Student: The target is a transcriptional regulator from Enterobacteriaceae: MTLTQIHALLAVLEYGGFTEASKRLYMTQSAVSQAISALEDELGVDILIRERRKEIEITAAGSRIVRHLRAIQRDVNAVKEIAEQEKTNPTRTLRIGCFPSACACILPRCDSLF

The starting antibody Fv, with its heavy chain (HC) and light chain (LC) each numbered sequentially, is: VH: QVQLQQSRAELARPGASVKMSCKASGYIFELHSMQWVKQRPGQALEWIGYIFIFTQYPKNNQKFKDKATLTADKSSSTAYMQLSSLTSDDSAVYYCARRKSNKAYWGQGTTLTVSS VL: DIVLTQSPAILSVTPGDSVSLSCRASQSVDDDLHWYQQRSHESPRLLITYENRLASGIPSRFSGNGSGTDFTLNINSVETEDFGMYFCQQDDDYPDTFGGGTKLEIK

Computed backbone of the complex, before any changes:
Amino acid sequence: MTLTQIHALLAVLEYGGFTEASKRLYMTQSAVSQAISALEDELGVDILIRERRKEIEITAAGSRIVRHLRAIQRDVNAVKEIAEQEKTNPTRTLRIGCFPSACACILPRCDSLF
Amino acid sequence: QVQLQQSRAELARPGASVKMSCKASGYIFELHSMQWVKQRPGQALEWIGYIFIFTQYPKNNQKFKDKATLTADKSSSTAYMQLSSLTSDDSAVYYCARRKSNKAYWGQGTTLTVSS
Amino acid sequence: DIVLTQSPAILSVTPGDSVSLSCRASQSVDDDLHWYQQRSHESPRLLITYENRLASGIPSRFSGNGSGTDFTLNINSVETEDFGMYFCQQDDDYPDTFGGGTKLEIK
């Protein structure tokens, strides 16, 4: 299960279809569809009902799963927001506890230890 | 047994707004879409749009973009359609409907009469 | 918008006759063509979905065929309960559209 797959599914639901989701994600419609199918295959359940109509409907299992996927997406966004705040805090970025060569090993935030 | 129960007939004046309801039972309301259709006397059916209940996402026919507003209340299993700026052309029977595979479910219709 | 043109507008028959109703689309709708019956003062009733699939609970005297732009609803041995209006509908492209209808009436 990947973050790209989760994002593709949630975008289709939020924007009402594969076409609009593909535009918002800068992906092809086929790539969006494949991401969602791969997620469904891994979980062993269908999440979307893809009738021959263009409209999107959701399975009972899907509605329960999507609640948790939305929570995962919110936490991913929170992580990104924290990281962005760290970039805009000059005091933390001015710490000199780590040279480029030392920070390239394992700990990209060597200054956080001080 | 799937049932769609629509609100009673409405009589309205030109320029007013009305909001009609479609109460669903016999299935999990929030998983599906609800369609709305207009039928003027002696005329063809016109598709107004649908609303996907889970996300509250509406899709309207452009002809009805400024006329009809589709909403739903998950807790009461009820879909709503509000018609604004009423004219005599809005006098019609309005249906809610749901189609799944080889089955279709229609409400009994709500008659709207717009007169001065 | 996809225009669906139904013919004839009125079809007068005797019970027991077999009839065919035509629906033509202004552009291809693939097999996304459905047929409805509407008796006086009733809601529409689905007869055929996806051009040739019989809807749940519909007698086998109803059948559909065609593809693309040219579609036919067949009623073998019309019964008295079959008189009323018949509409085709497409949902291949938004907005969904309906044909103007064929009235099936007793001769």
């Amino acid at each position: 299960m990947t973050l790209t797959q989760i994002h593709a599914l949630l975008a289709v639901l939020e924007y009402g279809g594969f076409t609009e989701a593909s535009k918002r994600l800068y992906m092809t419609q086929s790539a969006v569809s494949q991401a969602i199918s791969a997620l469904e295959d891994e979980l062993g359940v269908d999440i979307l009902i893809r009738e021959r109509r263009k409209e999107i409907e959701i399975t009972a299992a899907g509605s329960r799963i999507v609640r948790h996927l939305r929570a995962i997406q919110r936490d991913v966004n929170a992580v990104k927001e924290i990281a962005e705040q760290e970039k805009t805090n000059p005091t933390r970025t001015l710490r000199i506890g780590c040279f480029p060569s030392a920070c390239a090993c394992i700990l990209p935030r060597c200054d956080s230890l001080f | 047994q799937v049932q769609l129960q629509q609100s009673r007939a409405e009589l309205a004046r030109p320029g007013a707004s009305v909001k009609m309801s479609c109460k669903a039972s016999g299935y999990i309301f929030e998983l599906h879409s609800m369609q709305w259709v207009k039928q003027r006397p002696g005329q063809a059916l016109e598709w107004i749009g649908y609303i996907f209940i889970f996300t509250q996402y509406p899709k309207n026919n452009q002809k009805f973009k400024d006329k009809a507003t589709l909403t739903a209340d998950k807790s009461s299993s009820t879909a709503y359609m509000q018609l604004s700026s009423l004219t005599s052309d809005d006098s019609a029977v309005y249906y809610c409907a749901r189609r799944k595979s080889n089955k279709a479910y229609w409400g009994q219709g709500t008659t709207l009469t717009v007169s001065s | 918008d996809i225009v669906l043109t139904q013919s004839p507008a009125i079809l007068s028959v005797t019970p027991g006759d077999s009839v065919s109703l035509s629906c033509r689309a202004s552009q291809s709708v693939d097999d996304d063509l459905h047929w409805y019956q509407q008796r006086s003062h009733e809601s529409p009733r689905l007869l055929i979905t996806y051009e040739n699939r019989l809807a749940s609970g519909i007698p086998s005297r109803f059948s559909g065929n065609g593809s693309g732009t040219d579609f036919t609803l067949n009623i073998n041995s019309v019964e008295t309960e079959d008189f009323g209006m018949y509409f085709c509908q497409q949902d291949d492209d938004y907005p969904d559209t309906f044909g103007g209808g064929t009235k099936l009436e007793i001769k």

Tutor: All structures and binding effects here are computed estimates that experiments would have to confirm.

Student: The first step changes HC R to I at position 99 and K to R at 100. Is that a predicted improvement or regression?

Tutor: An improvement, and the new baseline. In CDR-H3, I99 removes a positive charge beside target R53, while R100 forms salt bridges with target E51 and E57. Better charge matching probably helps, though either mutation could be responsible.

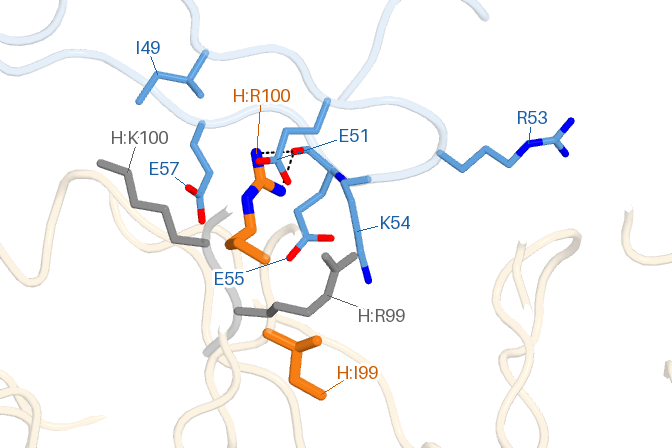
HC R to I at 99 and K to R at 100 near target E51, R53 and E57, with old side chains gray, new ones orange and the target blue. In every panel, a dashed line is a polar contact in that particular model; the text follows the consensus of the predictions, so the two can differ.

Student: Does HC S to R at position 33 with Y to R at 50 count as a predicted gain of binding?

Tutor: No, a large loss. Both arginines pair with target E55, but HC L31 loses its hold on target I58, and HC H32 its hydrogen bond to target E57. The long side chains may push CDR-H1 out of place.

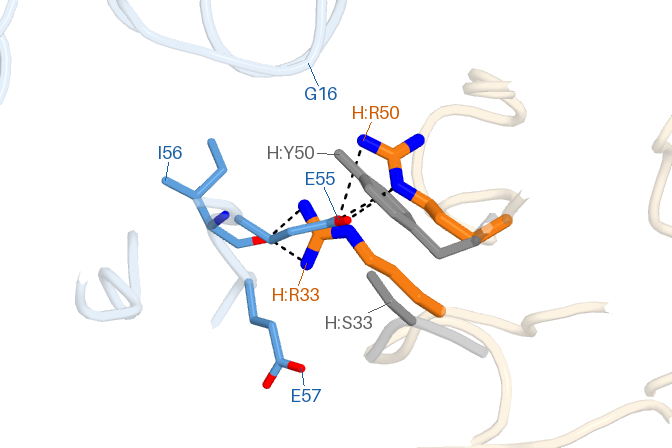
HC S to R at 33 and Y to R at 50, near target E55 and I56.

Student: Is modelled binding enhanced by HC F to W at position 54 and S to V at 101?

Tutor: No, greatly diminished, with no reliable pose to inspect. In the baseline, F54 rests against target I58, S63 and V66, where tryptophan may be too bulky. S101 hydrogen-bonds to target E51 with a hydroxyl that valine lacks.

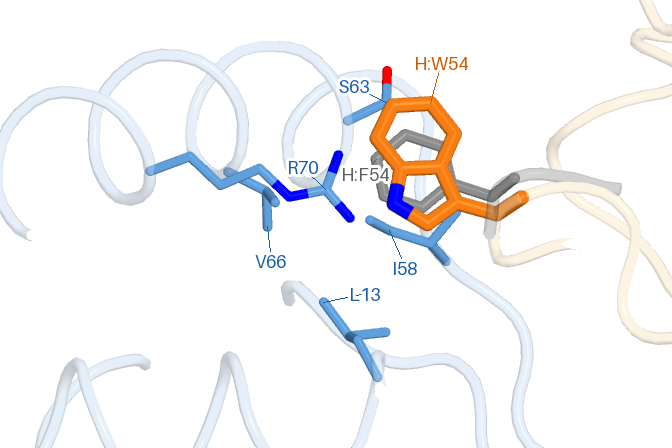
HC F to W at 54, near target I58, S63 and V66.

Student: Do HC S to T at position 33 and LC D to Y at 96 improve or worsen the prediction?

Tutor: They improve it greatly and join the baseline. T33 keeps serine's backbone bond to target E57 and adds packing and another hydrogen bond there. LC D96 had no lasting contact, whereas Y96 lies against target K54 and E55 and hydrogen-bonds to E55. Neutral hydroxyls seem to suit these glutamates.

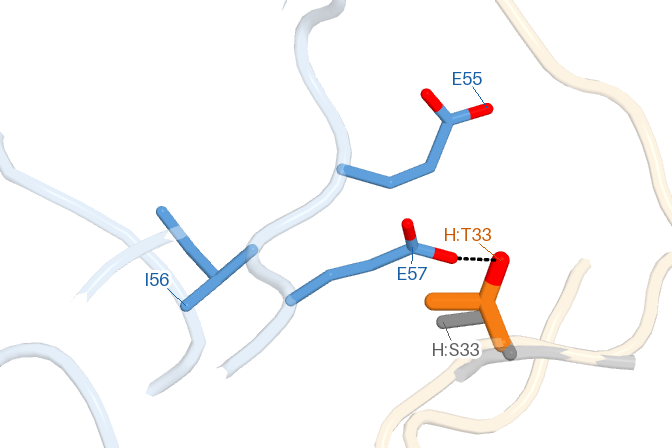
HC S to T at 33, near target E55 and E57.

Student: Take HC Y to I at position 50, Y to S at 57 and S to R at 101, plus LC Y to H at 50. Is that expected to gain binding?

Tutor: No, it loses heavily, and the model cannot place the antibody confidently. Three contacting tyrosines go at once: HC Y50 on target E55, HC Y57 on target Y15 and G16, and LC Y50 on target R52. Losing their broad rings is a plausible cause.

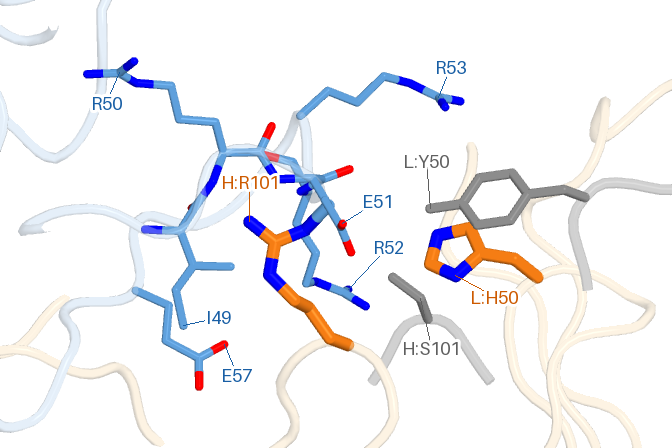
HC S to R at 101 and LC Y to H at 50, near target E51, R52 and R53.

Student: Is predicted binding enhanced by HC Y to H at position 50 and Y to F at 57, with LC D to P at 32 and Y to N at 50?

Tutor: No, sharply diminished. HC H50 and F57 keep their predecessors' partners, but LC P32 gives up a salt bridge to target R52, and LC N50 only grazes that arginine. The weakened grip on R52 may matter, although HC contacts with target L13 and E57 also fade.

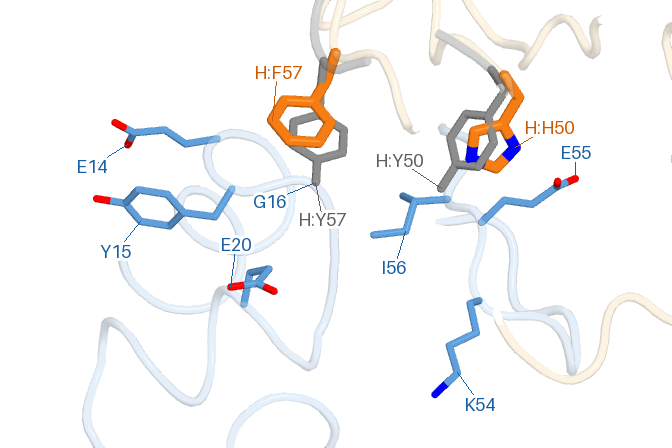
HC Y to H at 50 and Y to F at 57, near target Y15, G16 and E55.

Student: How about HC F to Y at position 54 and Y to R at 57, with LC D to H at 92 and Y to F at 96: predicted improvement or regression?

Tutor: A regression. HC Y54 and R57 add hydrogen bonds to the target backbone. However, LC H92 loses the backbone bond to target K54, and LC F96 has no hydroxyl for target E55. Those losses may outweigh the gains.

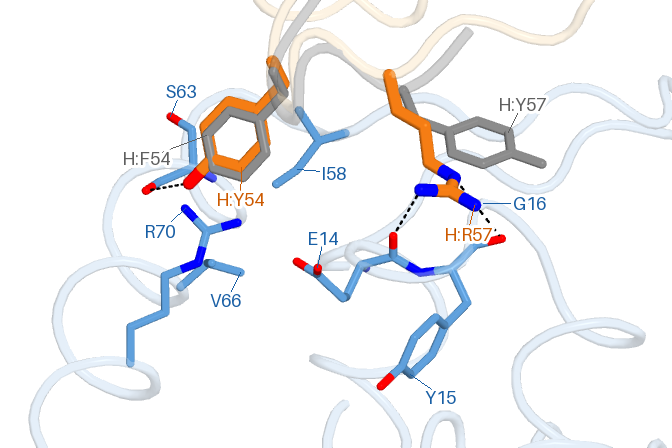
HC F to Y at 54 and Y to R at 57, near target E14, Y15 and S63.

Student: Is HC R to Y at position 100 with LC D to E at 91 a predicted gain-of-binding variant?

Tutor: No, it loses binding. Y100 cannot replace the salt bridge to target E51. LC E91 still pairs with target R53, but its longer side chain brings negative charge near target E55. Either could hurt.

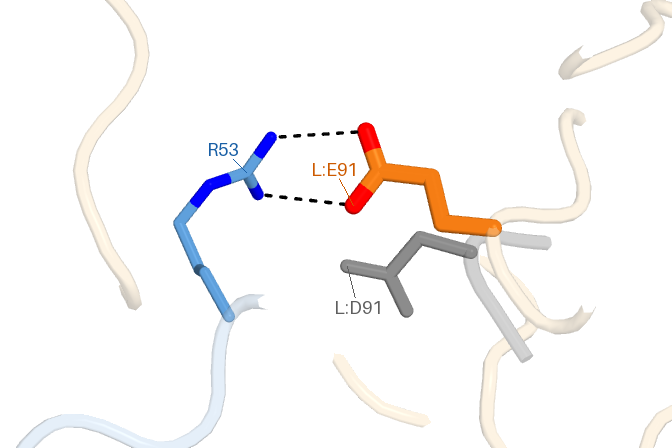
LC D to E at 91, beside target R53.

Student: Does HC R to Y at position 100 with S to R at 101 enhance modelled binding?

Tutor: No, it diminishes it. R101 takes over the salt bridge to target E51, but serine's hydrogen bonds go, as do two LC bonds to target R52. Moving the charge along the loop apparently fails to compensate.

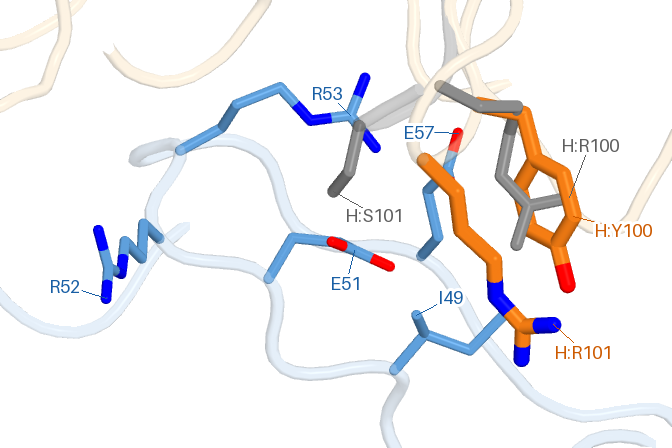
HC R to Y at 100 and S to R at 101, near target E51 and R53.

Student: Are HC F to W at position 52 and F to I at 54, with LC D to Y at 32 and Y to N at 96, predicted to help or hurt?

Tutor: They hurt badly, leaving no trustworthy pose. HC F52 normally nestles among target L13, I56, E57 and I58, with HC F54 alongside. Reshaping both may spoil a largely hydrophobic fit, but the LC mutations also remove the side chains bonding to target R52 and E55.

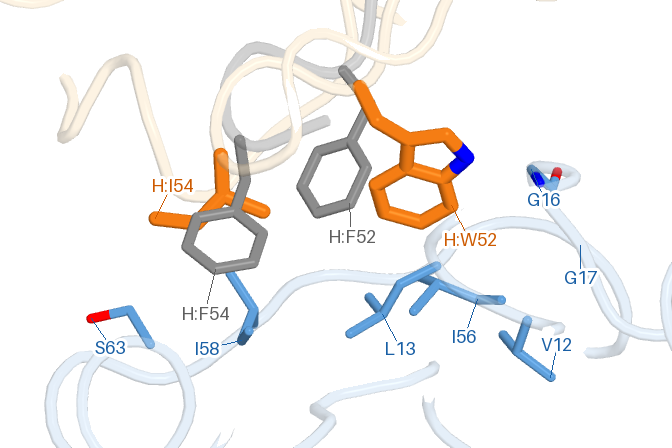
HC F to W at 52 and F to I at 54, near target L13, I56 and I58.

Student: Should HC Q to N at position 56 with LC D to E at 93 be expected to gain binding?

Tutor: No, predicted binding is neutral, so the baseline stays. Both mutations are conservative. HC 56 makes no stable contact either way, and LC 93 only brushes target K54.

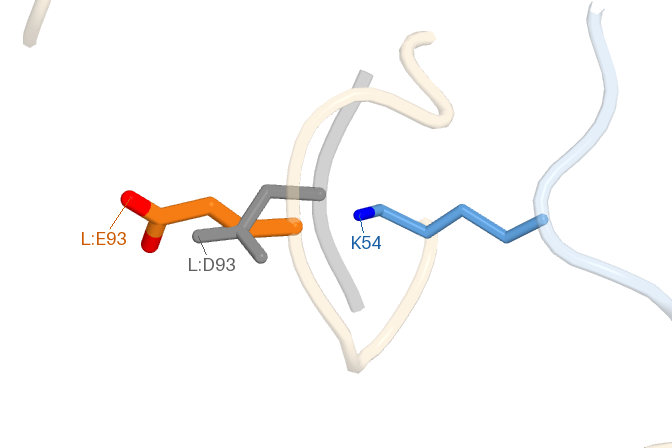
LC D to E at 93, near target K54.

Student: Is computed binding enhanced by HC S to V at position 101 and LC D to L at 93?

Tutor: No, essentially unaltered, and neither is kept. V101 trades hydrogen bonds with target E51 for packing against target E51, R52 and R53, while LC L93 remains peripheral. Valine's tolerance here suggests HC W54 was the problem when they appeared together.

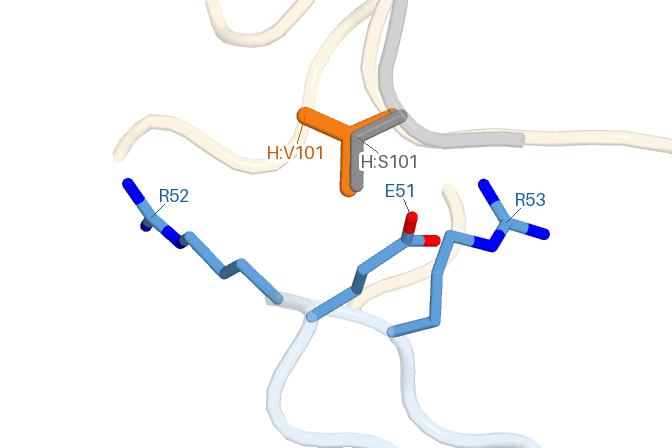
HC S to V at 101, near target E51, R52 and R53.

Student: Is HC Y to D at position 57 with LC D to V at 93 a predicted improvement or regression?

Tutor: A regression. D57 gives up the ring's packing on target Y15 and G16 and sits near acidic target E14. LC V93 loses only a marginal contact, and that position has tolerated other mutations, so D57 is the likelier cause.

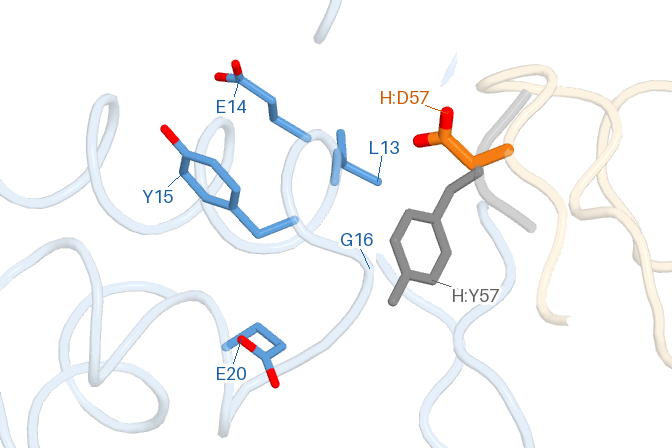
HC Y to D at 57, near target E14, Y15 and G16.

Student: Do HC R to K at position 100 and S to G at 101 give a predicted gain?

Tutor: No, a loss. Lysine keeps the charge but hardly contacts target E51, and glycine retains only the backbone bond to it. Arginine's reach and forked tip may matter, though glycine could also loosen the loop.

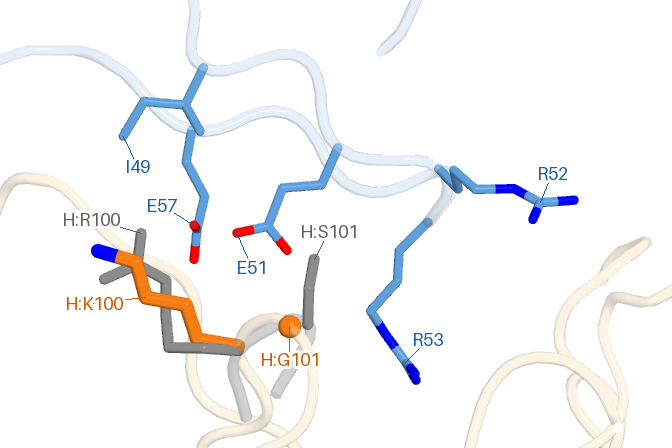
HC R to K at 100 and S to G at 101, near target E51.

Student: Is predicted binding enhanced by LC D to S at position 32 and Y to F at 94?

Tutor: No, diminished. F94 lies against target K54 just as tyrosine did, but S32 drops the salt bridge to target R52, and LC Y50 loses its bond to that residue's backbone. The missing acid is the more probable explanation.

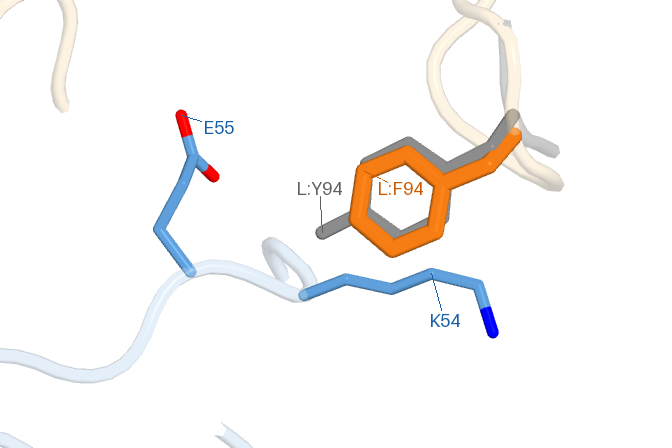
LC Y to F at 94, near target K54 and E55.

Student: What of HC L to N at position 31, P to V at 58 and S to T at 101, with LC D to E at 93: predicted improvement or regression?

Tutor: An improvement, and the new baseline. N31 keeps leucine's backbone bond to target I58 and exchanges some packing for hydrogen bonds to target S63 and the T59 backbone. Nearby, HC E30 gains a salt bridge with target R67. T101 preserves the bonds to target E51, while HC V58 and LC E93 make little or no contact. N31 looks the likeliest contributor, but is not tested alone.

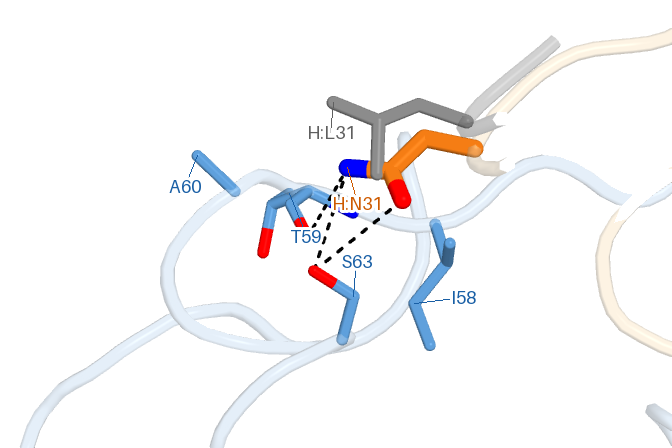
HC L to N at 31, near target I58, T59 and S63.

Student: Which design is best overall?

Tutor: This last baseline, predicted to bind far better than the start: VH: QVQLQQSRAELARPGASVKMSCKASGYIFENHTMQWVKQRPGQALEWIGYIFIFTQYVKNNQKFKDKATLTADKSSSTAYMQLSSLTSDDSAVYYCARIRTNKAYWGQGTTLTVSS VL: DIVLTQSPAILSVTPGDSVSLSCRASQSVDDDLHWYQQRSHESPRLLITYENRLASGIPSRFSGNGSGTDFTLNINSVETEDFGMYFCQQDDEYPYTFGGGTKLEIK

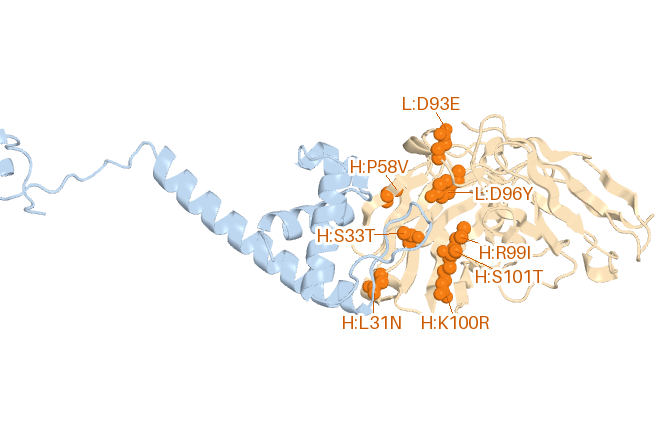
The final complex, with the target pale blue, the binder pale orange and side chains that differ from the start as orange spheres.

Student: What does this target want from a binder?

Tutor: The predictions favor charge matching along the target's E51 to E57 loop, though grouped mutations make individual preferences tentative. Target R52 and R53 suit aspartates at LC 31, 32 and 91, with uncharged I99 on HC. Target E55 and E57 suit neutral hydrogen bonders, notably HC T33 and LC Y96. Near target E51, the favored pairing is HC R100 with a small residue such as threonine at 101, although the arginine's salt bridge is not evident in the final model.

Beyond that loop, the models favor HC F52 and F54 on the hydrophobic patch around target I58, an aromatic ring at HC 57 over target Y15, and polar HC N31 by target S63. They disfavor paired arginines at HC 33 and 50, tryptophan in place of those phenylalanines, an acid at HC 57, and stripping LC D32 or Y50 from target R52.